Shaping a minibinder against PRTRC system protein C

The starting design is a helical minibinder of 89 residues, modelled with its third and fourth helices lying against its target, PRTRC system protein C.

Target sequence: MLLATQLERIFIFIDNGQEIRLTDPEPKWSVEVVMNFYANTYPILTTSKVSAPKIKDDAVEYRFESVIGTKG

Starting design: SPISREEFEAQMSPEGKAVLARMRRDMLAVRDKYMKIKKISKKQRREAFREFKEVRRDHPQELLDKGAIVAEEVNIVLRLMLSIVAPFS

A model of the two together, with the target as the first chain:
Amino acid sequence: MLLATQLERIFIFIDNGQEIRLTDPEPKWSVEVVMNFYANTYPILTTSKVSAPKIKDDAVEYRFESVIGTKG
Amino acid sequence: SPISREEFEAQMSPEGKAVLARMRRDMLAVRDKYMKIKKISKKQRREAFREFKEVRRDHPQELLDKGAIVAEEVNIVLRLMLSIVAPFS
């Protein structure tokens, strides 16, 4: 019985009220690079920040949270 | 280059070391629980796997939450801690 010793990354954000879950396009990329990569498809990610990761049973989940509407 | 267990643990705060010790204890407890079964069933193997996954999730999450490791170090923790049970899998 072998347990995985490497957890994959999963990336999560809200776009138009829907939760989007994306797989890892390149494991060697930083999370910031991944977010910039997906910003080409999901423009909201251009103005998002990476939240603290959360470990799930089979993955490390990173949430991208929009900073639109933040008051100074 | 891979970091040794001793090197990684030496860098840990006392709080981080305490979490790692609890993780080691809990991994061994799951192993011992299922090793005593002479002919383990498919259902019991799935239960053991689930229990190992809970330990694999909970203690590294605690390390992250306490700032004892960064996300890039999660897989180092897993490699070092799961090696404890590899000879018995």

The binder covers two main stretches of the target: the N-terminal segment from Met1 to Leu7, and a strand with its flanking loops from Pro53 to Asp58. Below, target residues are marked as such, and all others belong to the binder. Each step is compared with the incumbent, the best design so far. All structures and binding changes are computed, and none is confirmed by measurement.

1. How does Asn75Tyr affect recognition of the target? Prediction: recognition suffers. In helix 4, Asn75 rests against target Gln6 and hydrogen-bonds to the backbone of target Leu7. With tyrosine there, the binder cannot be placed reliably. A bulky ring is probably a poor substitute for a small amide so close to the target's main chain. The starting design remains the incumbent.

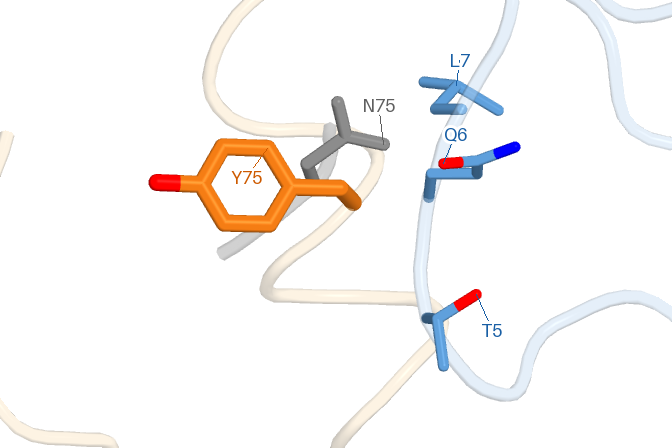
Asn75Tyr, with the old side chain in gray, the new one in orange, and target Thr5, Gln6 and Leu7 in blue. Dashes in these pictures mark polar contacts in a single prediction; only those that persist from model to model count as bonds in the text.

2. Is Leu64Ile a help, a hindrance, or neither for binding? Prediction: neither, really. Both isomers reach target Ile55 from helix 3, so the hydrophobic contact is preserved. Elsewhere, Lys53, Val85 and Phe88 pick up contacts with target Leu3, without evident benefit. Leu64 stays.

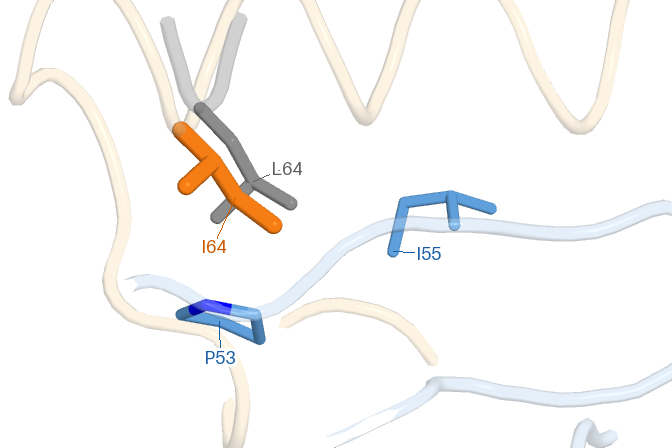
Leu64Ile beside target Pro53 and Ile55.

3. If the incumbent acquires Phe52Asp, which way does binding move? Prediction: steeply downward, most likely. Phe52 in helix 3 lies against target Leu3, whereas the variant has no dependable placement. Aspartate removes a broad nonpolar surface and offers the leucine a charge that is presumably costly to bury. The mutation is dropped.

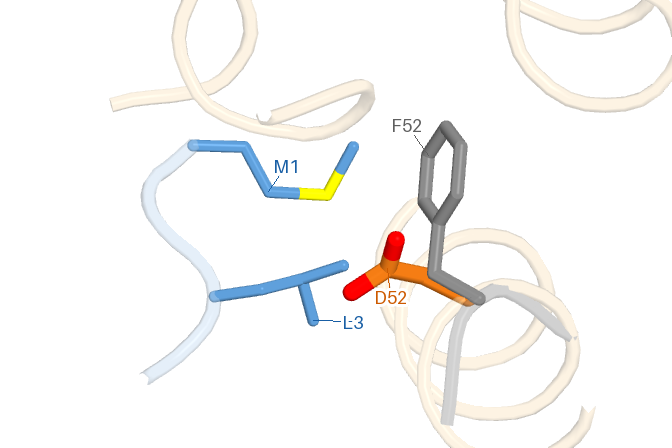
Phe52Asp laid onto the earlier design's pose, with target Met1 and Leu3.

4. What does Lys53Arg do to recognition? Prediction: recognition improves. Lys53 in helix 3 forms a salt bridge with target Asp58. Arginine keeps it, lies against target Leu3 and Asp58, and hydrogen-bonds to the backbone of target Leu2. Its broad guanidinium group plausibly helps by tying the two target stretches together. Val85 also meets target Leu3, although Arg56 loses its bridge to target Asp58, and Leu78 and Leu82 leave target Thr5. This variant becomes the incumbent.

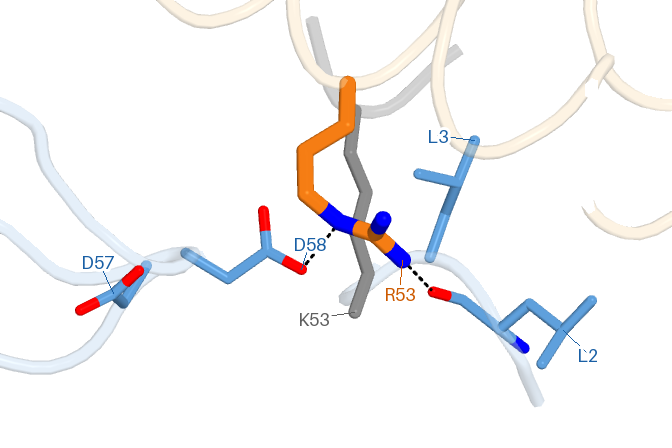
Lys53Arg among target Leu2, Leu3, Asp57 and Asp58.

5. What is the verdict on Arg5Pro: help, hindrance, or neither? Prediction: neither. This position lies in helix 1, and neither residue makes lasting contact with the target. Proline is often tolerated at the start of a helix, which may explain why it costs nothing apparent. It is not adopted.

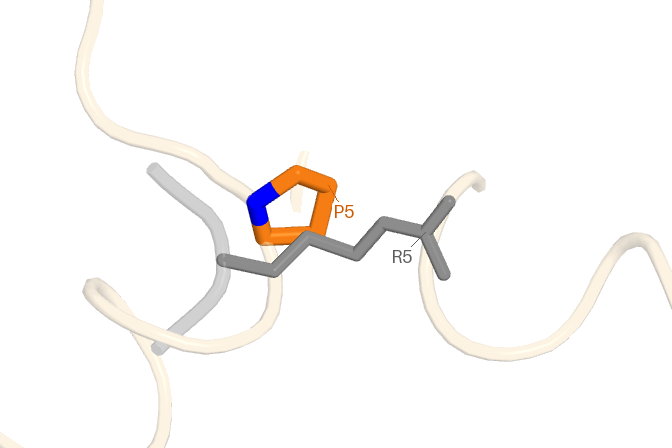
Arg5Pro, with no target residue near enough to draw.

6. Suppose the incumbent takes on Arg57Glu: where does binding go? Prediction: probably nowhere. Arg57 in helix 3 leans on target Ile55. Glutamate does too, while also touching target Lys56 and hydrogen-bonding to the backbone of target Asp57 and Asp58. However, its negative charge sits near that of target Asp57, and repulsion may cancel the gains. Arg57 stays.

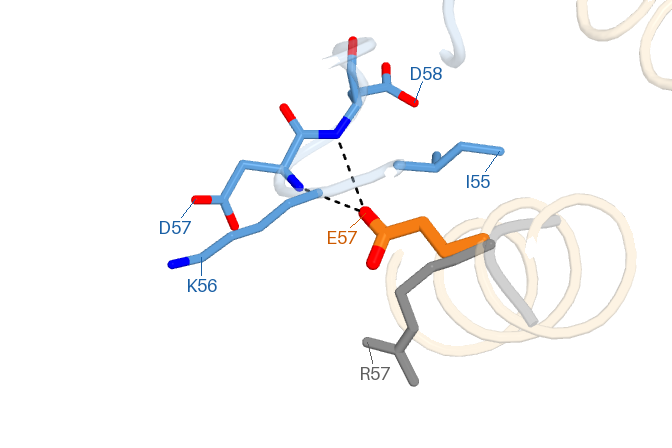
Arg57Glu alongside target Ile55, Lys56, Asp57 and Asp58.

7. How does recognition respond to Leu78Val? Prediction: it looks essentially the same. Leu78 in helix 4 touches target Leu7, and the smaller valine touches both target Thr5 and Leu7. Nearby contacts are traded: Arg56 regains its salt bridge to target Asp58, for example, while Val85 loses target Leu3. A shorter aliphatic side chain seems sufficient, but the incumbent keeps Leu78.

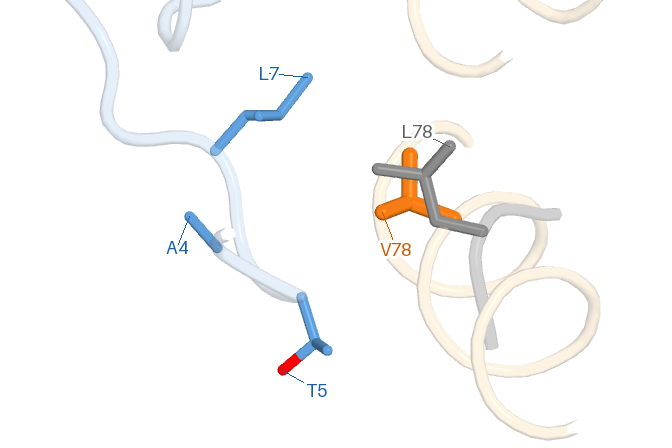
Leu78Val near target Ala4, Thr5 and Leu7.

8. Does Arg56Ala help binding, hinder it, or do neither? Prediction: a major hindrance. From helix 3, Arg56 lies against target Leu3 and hydrogen-bonds to the backbone of target Ala4. The alanine variant yields no convincing bound arrangement, probably because a methyl group has neither the reach nor the hydrogen-bond donors for this job. Arg56 is retained.

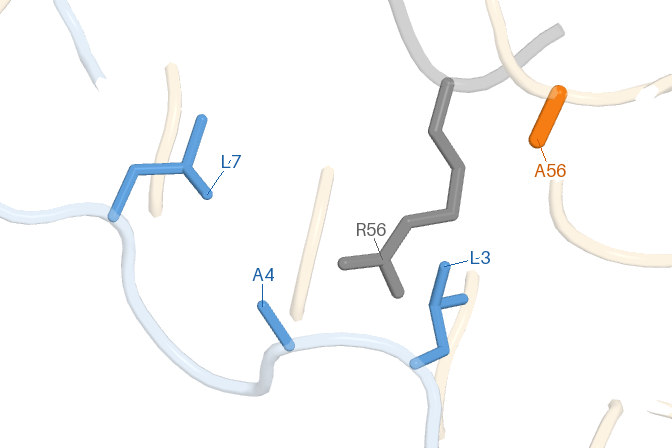
Arg56Ala with target Leu3, Ala4 and Leu7.

9. With Leu78Phe added, which direction does binding take? Prediction: sharply downward, most likely. Phenylalanine touches target Leu7 just as leucine does, so the contacts do not explain the loss. Since valine is tolerated here, one inference is that the space suits an aliphatic group but not a large, rigid ring. The incumbent stands.

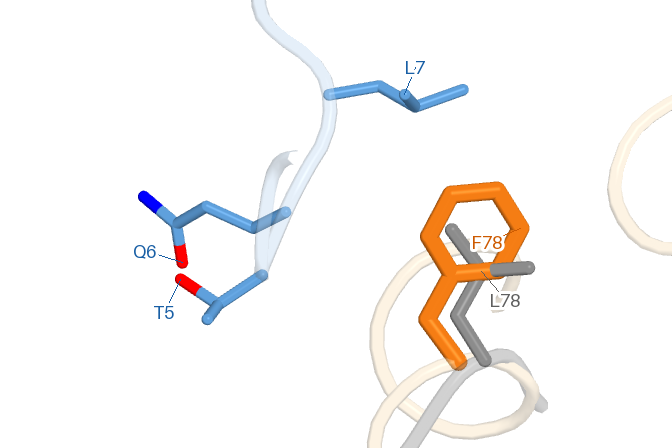
Leu78Phe beside target Thr5, Gln6 and Leu7.

10. What effect does Phe49Asp have on recognition? Prediction: recognition suffers badly. Phe49 in helix 3 covers target Leu2 and Leu3, and with aspartate the binder's position becomes uncertain. As at position 52, the target's greasy N-terminus appears to need a nonpolar partner, which a small carboxylate cannot provide. Phe49 stays.

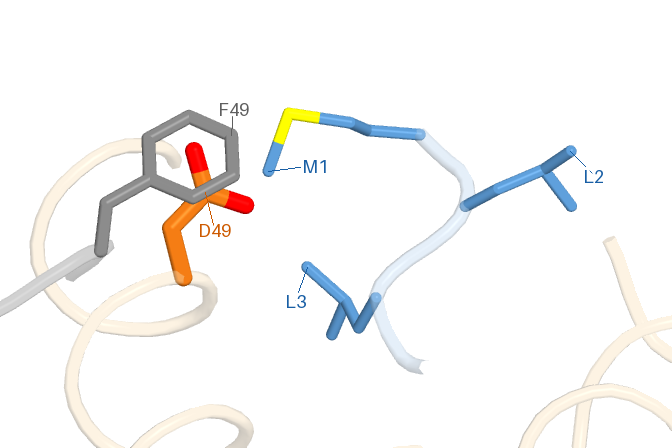
Phe49Asp next to target Met1, Leu2 and Leu3.

11. Would Pro60Leu count as a help, a hindrance, or neither? Prediction: a help. Pro60 in helix 3 only grazes target Ile55, whereas leucine settles against it. Val74 also gains target Leu7 and Val60, and Arg56 bridges to target Asp58. Fuller hydrophobic packing is a likely reason, and removing a proline from within a helix may contribute. The new incumbent carries Lys53Arg/Pro60Leu.

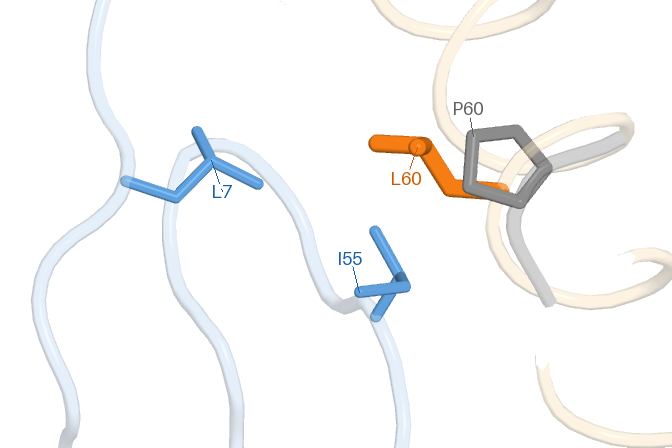
Pro60Leu with target Leu7 and Ile55.

12. If Phe52Tyr/Leu64Tyr enters the incumbent, how does binding move? Prediction: far downward, most likely. Both mutations lie in helix 3. Tyr52 keeps the contact with target Leu3, while position 64 exchanges target Pro53 and Ile55 for target Ala52 and Pro53. New contacts elsewhere with target Lys56 and Asp57 do not compensate. Poorer coverage of target Ile55 or a buried hydroxyl could be responsible, but the two mutations cannot be separated. Neither is kept.

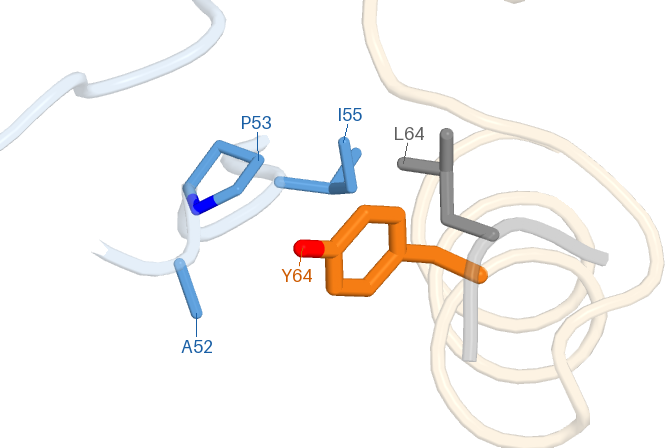
Leu64Tyr near target Ala52, Pro53 and Ile55.

13. How well is the target recognised after Phe88Leu? Prediction: about as well as before. Phe88, at the end of helix 4, merely brushes target Leu3, and leucine makes no persistent contact. Val74 also slips off target Val60. The ring seems to contribute little at this edge of the interface, and the incumbent is unchanged.

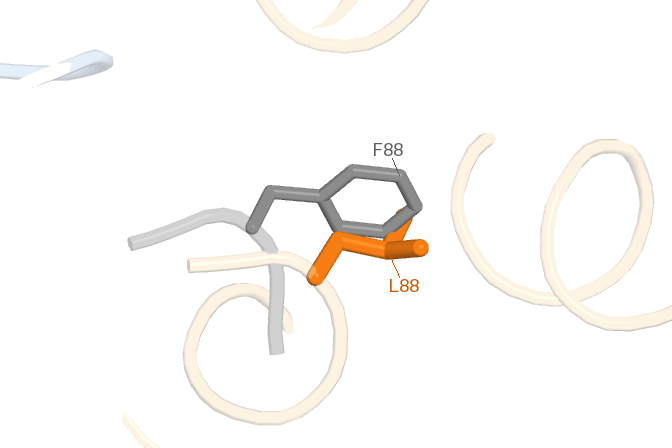
Phe88Leu, with no target residue close enough to appear.

14. How should Gln61Tyr be judged: help, hindrance, or neither? Prediction: a severe hindrance. Gln61 in helix 3 touches target Lys54 and hydrogen-bonds to the backbone of target Ile55. Tyrosine keeps such a bond but rests on target Ile55 instead. Despite some new contacts elsewhere, Arg53 and Arg56 both lose their salt bridges to target Asp58, and Val74 leaves target Leu7. The larger side chain may therefore disturb the fit beyond its own site. Gln61 stays.

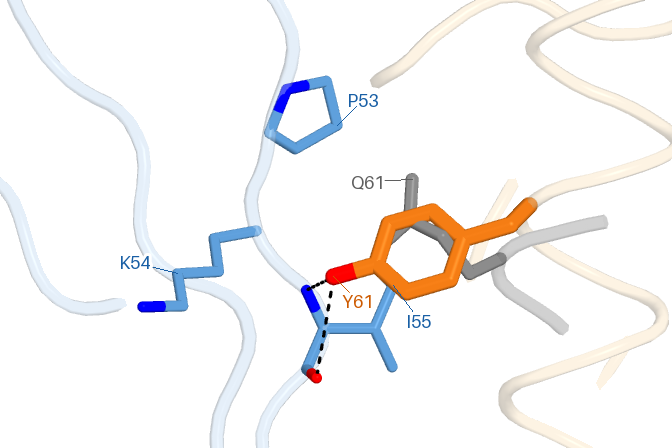
Gln61Tyr alongside target Pro53, Lys54 and Ile55.

15. Where would Arg56Tyr/Asn75Lys send binding? Prediction: a long way down, most likely. Arg56 and Asn75 hydrogen-bond to the backbone of target Ala4 and Leu7 respectively. Arg56 also pairs with target Asp58, and Asn75 touches target Gln6. Replacing both leaves no trustworthy placement. Loss of these polar anchors would fit steps 1 and 8, though each mutation's share is unknown. Both are dropped.

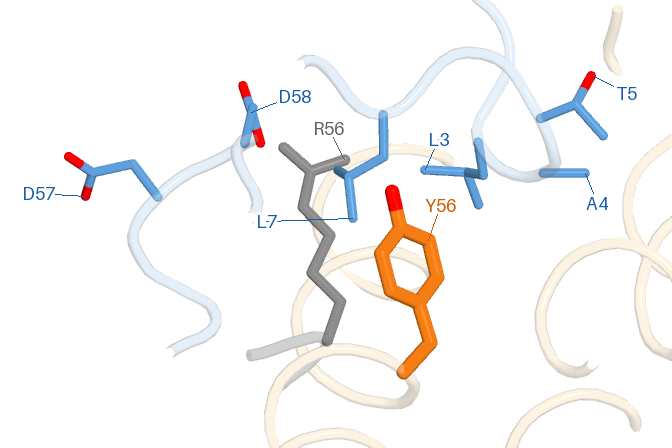
Arg56Tyr among target Leu3, Ala4, Thr5, Leu7, Asp57 and Asp58.

16. What happens to recognition with Leu78Val/Ser89Gln? Prediction: it improves. Position 78 moves from target Gln6 and Leu7 to target Thr5, and Val74 loses target Leu7. At the binder's C-terminus, Ser89 hardly reaches target Leu2, whereas the longer glutamine lies against it and hydrogen-bonds to the backbone of target Leu3. Leu78Val alone is neutral in step 7, which hints at a role for Gln89, but that comparison uses an earlier incumbent and Ser89Gln is not tried alone. Both mutations join the incumbent.

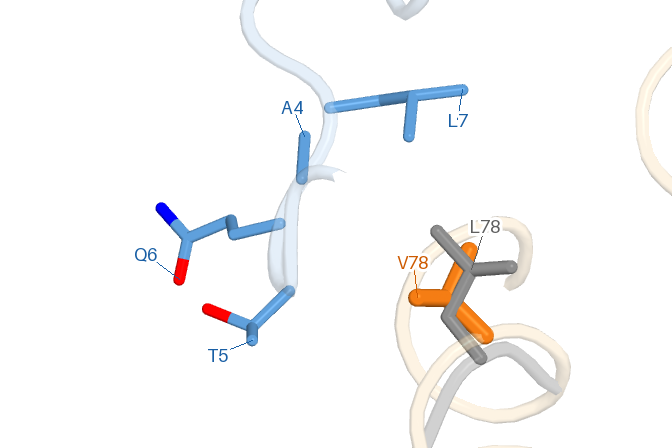
Leu78Val beside target Ala4, Thr5, Gln6 and Leu7.

17. Is Ser4Pro helpful, harmful, or neither for binding? Prediction: neither, really. The position lies in the loop before helix 1, where neither serine nor proline holds a contact with the target. Stiffening the chain here probably has little bearing on the interface. Ser4 stays.

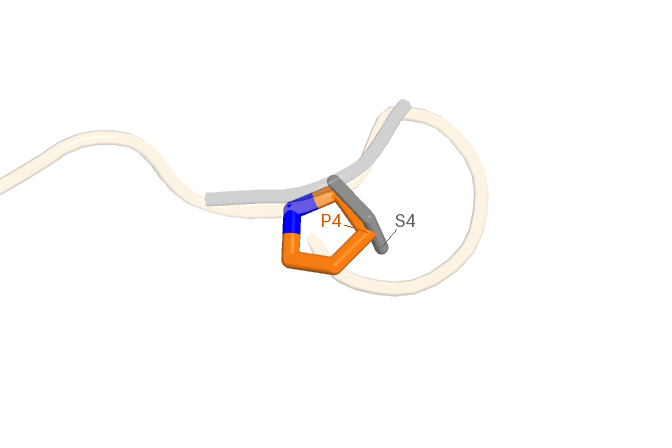
Ser4Pro, with no target residue within drawing distance.

18. Given Val74Ala/Asn75Phe, which way does binding head? Prediction: strongly downward, most likely. In helix 4, position 74 trades target Ile55 for target Leu7. Phe75 spreads over target Thr5, Gln6 and Leu7 but lacks asparagine's hydrogen bond to the backbone. The binder shifts, with Gln61 gaining a bond to the backbone of target Pro53 and Phe49 losing target Met1, Leu2 and Leu3. That displacement may explain the loss, although neither mutation can be singled out. The pair is discarded.

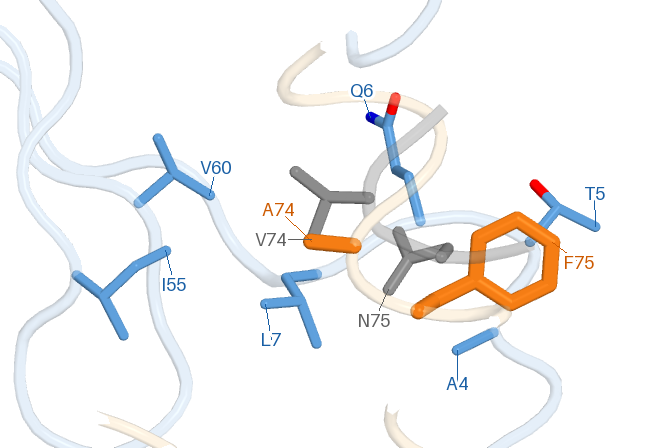
Val74Ala/Asn75Phe with target Ala4 to Leu7, Ile55 and Val60.

19. How does Val85Ile bear on recognition? Prediction: recognition looks essentially the same. Both branched side chains meet target Leu3 from helix 4, and the extra carbon finds no new partner. Val85 stays.

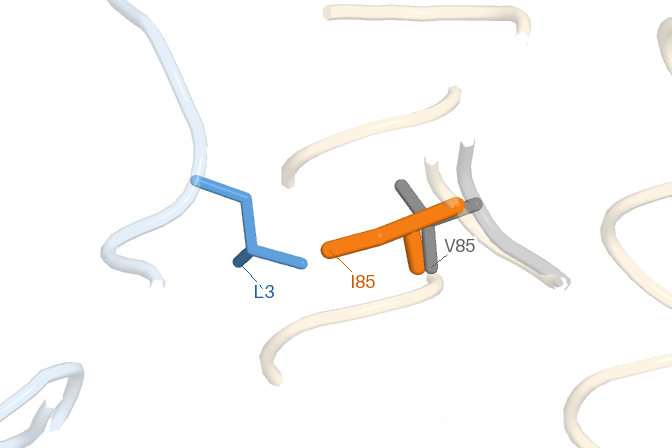
Val85Ile next to target Leu3.

The best design overall is the incumbent from step 16, carrying Lys53Arg/Pro60Leu/Leu78Val/Ser89Gln. It is predicted to bind far better than the starting design, and its interface is modelled with confidence.

Final design: SPISREEFEAQMSPEGKAVLARMRRDMLAVRDKYMKIKKISKKQRREAFREFREVRRDHLQELLDKGAIVAEEVNIVVRLMLSIVAPFQ

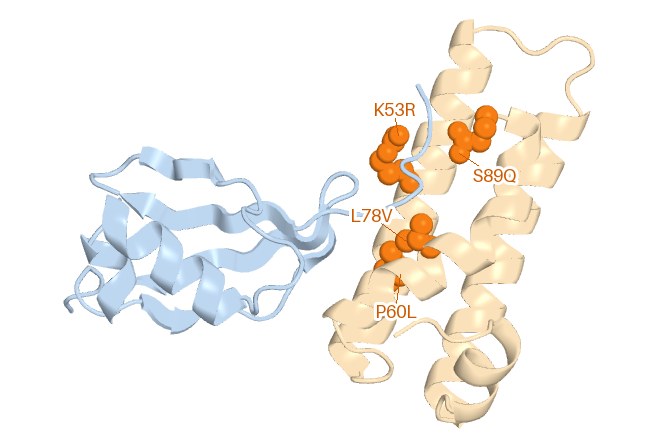
The whole final complex, with the target in pale blue, the binder in pale orange, and the side chains changed by Lys53Arg/Pro60Leu/Leu78Val/Ser89Gln as orange spheres.

What does this target want from a binder? The predictions favor nonpolar cover in two places. Around target Met1 to Leu3, that means Phe49 and Phe52, with valine or isoleucine at 85. Around target Ile55, it means leucine over proline at 60 and leucine or isoleucine at 64, alongside Val74. Between these patches, position 78 suits leucine or valine.

They also favor polar side chains that reach the target's backbone: Arg53 to target Leu2, Arg56 to target Ala4, Gln61 to target Ile55 and Asn75 to target Leu7. The two arginines additionally pair with target Asp58. Gln89, favored in company with Val78, adds a bond to the backbone of target Leu3.

The predictions argue against aspartate at 49 or 52, alanine at 56, and the aromatic replacements tried at 61, 75 and 78. Phe52Tyr/Leu64Tyr, Arg56Tyr/Asn75Lys and Val74Ala/Asn75Phe are disfavored as pairs, while the mutations tried at 4, 5, 57 and 88 matter little. Overall, they favor covering target Leu3 and Ile55 and keeping the backbone hydrogen bonds, without adding bulky rings around them.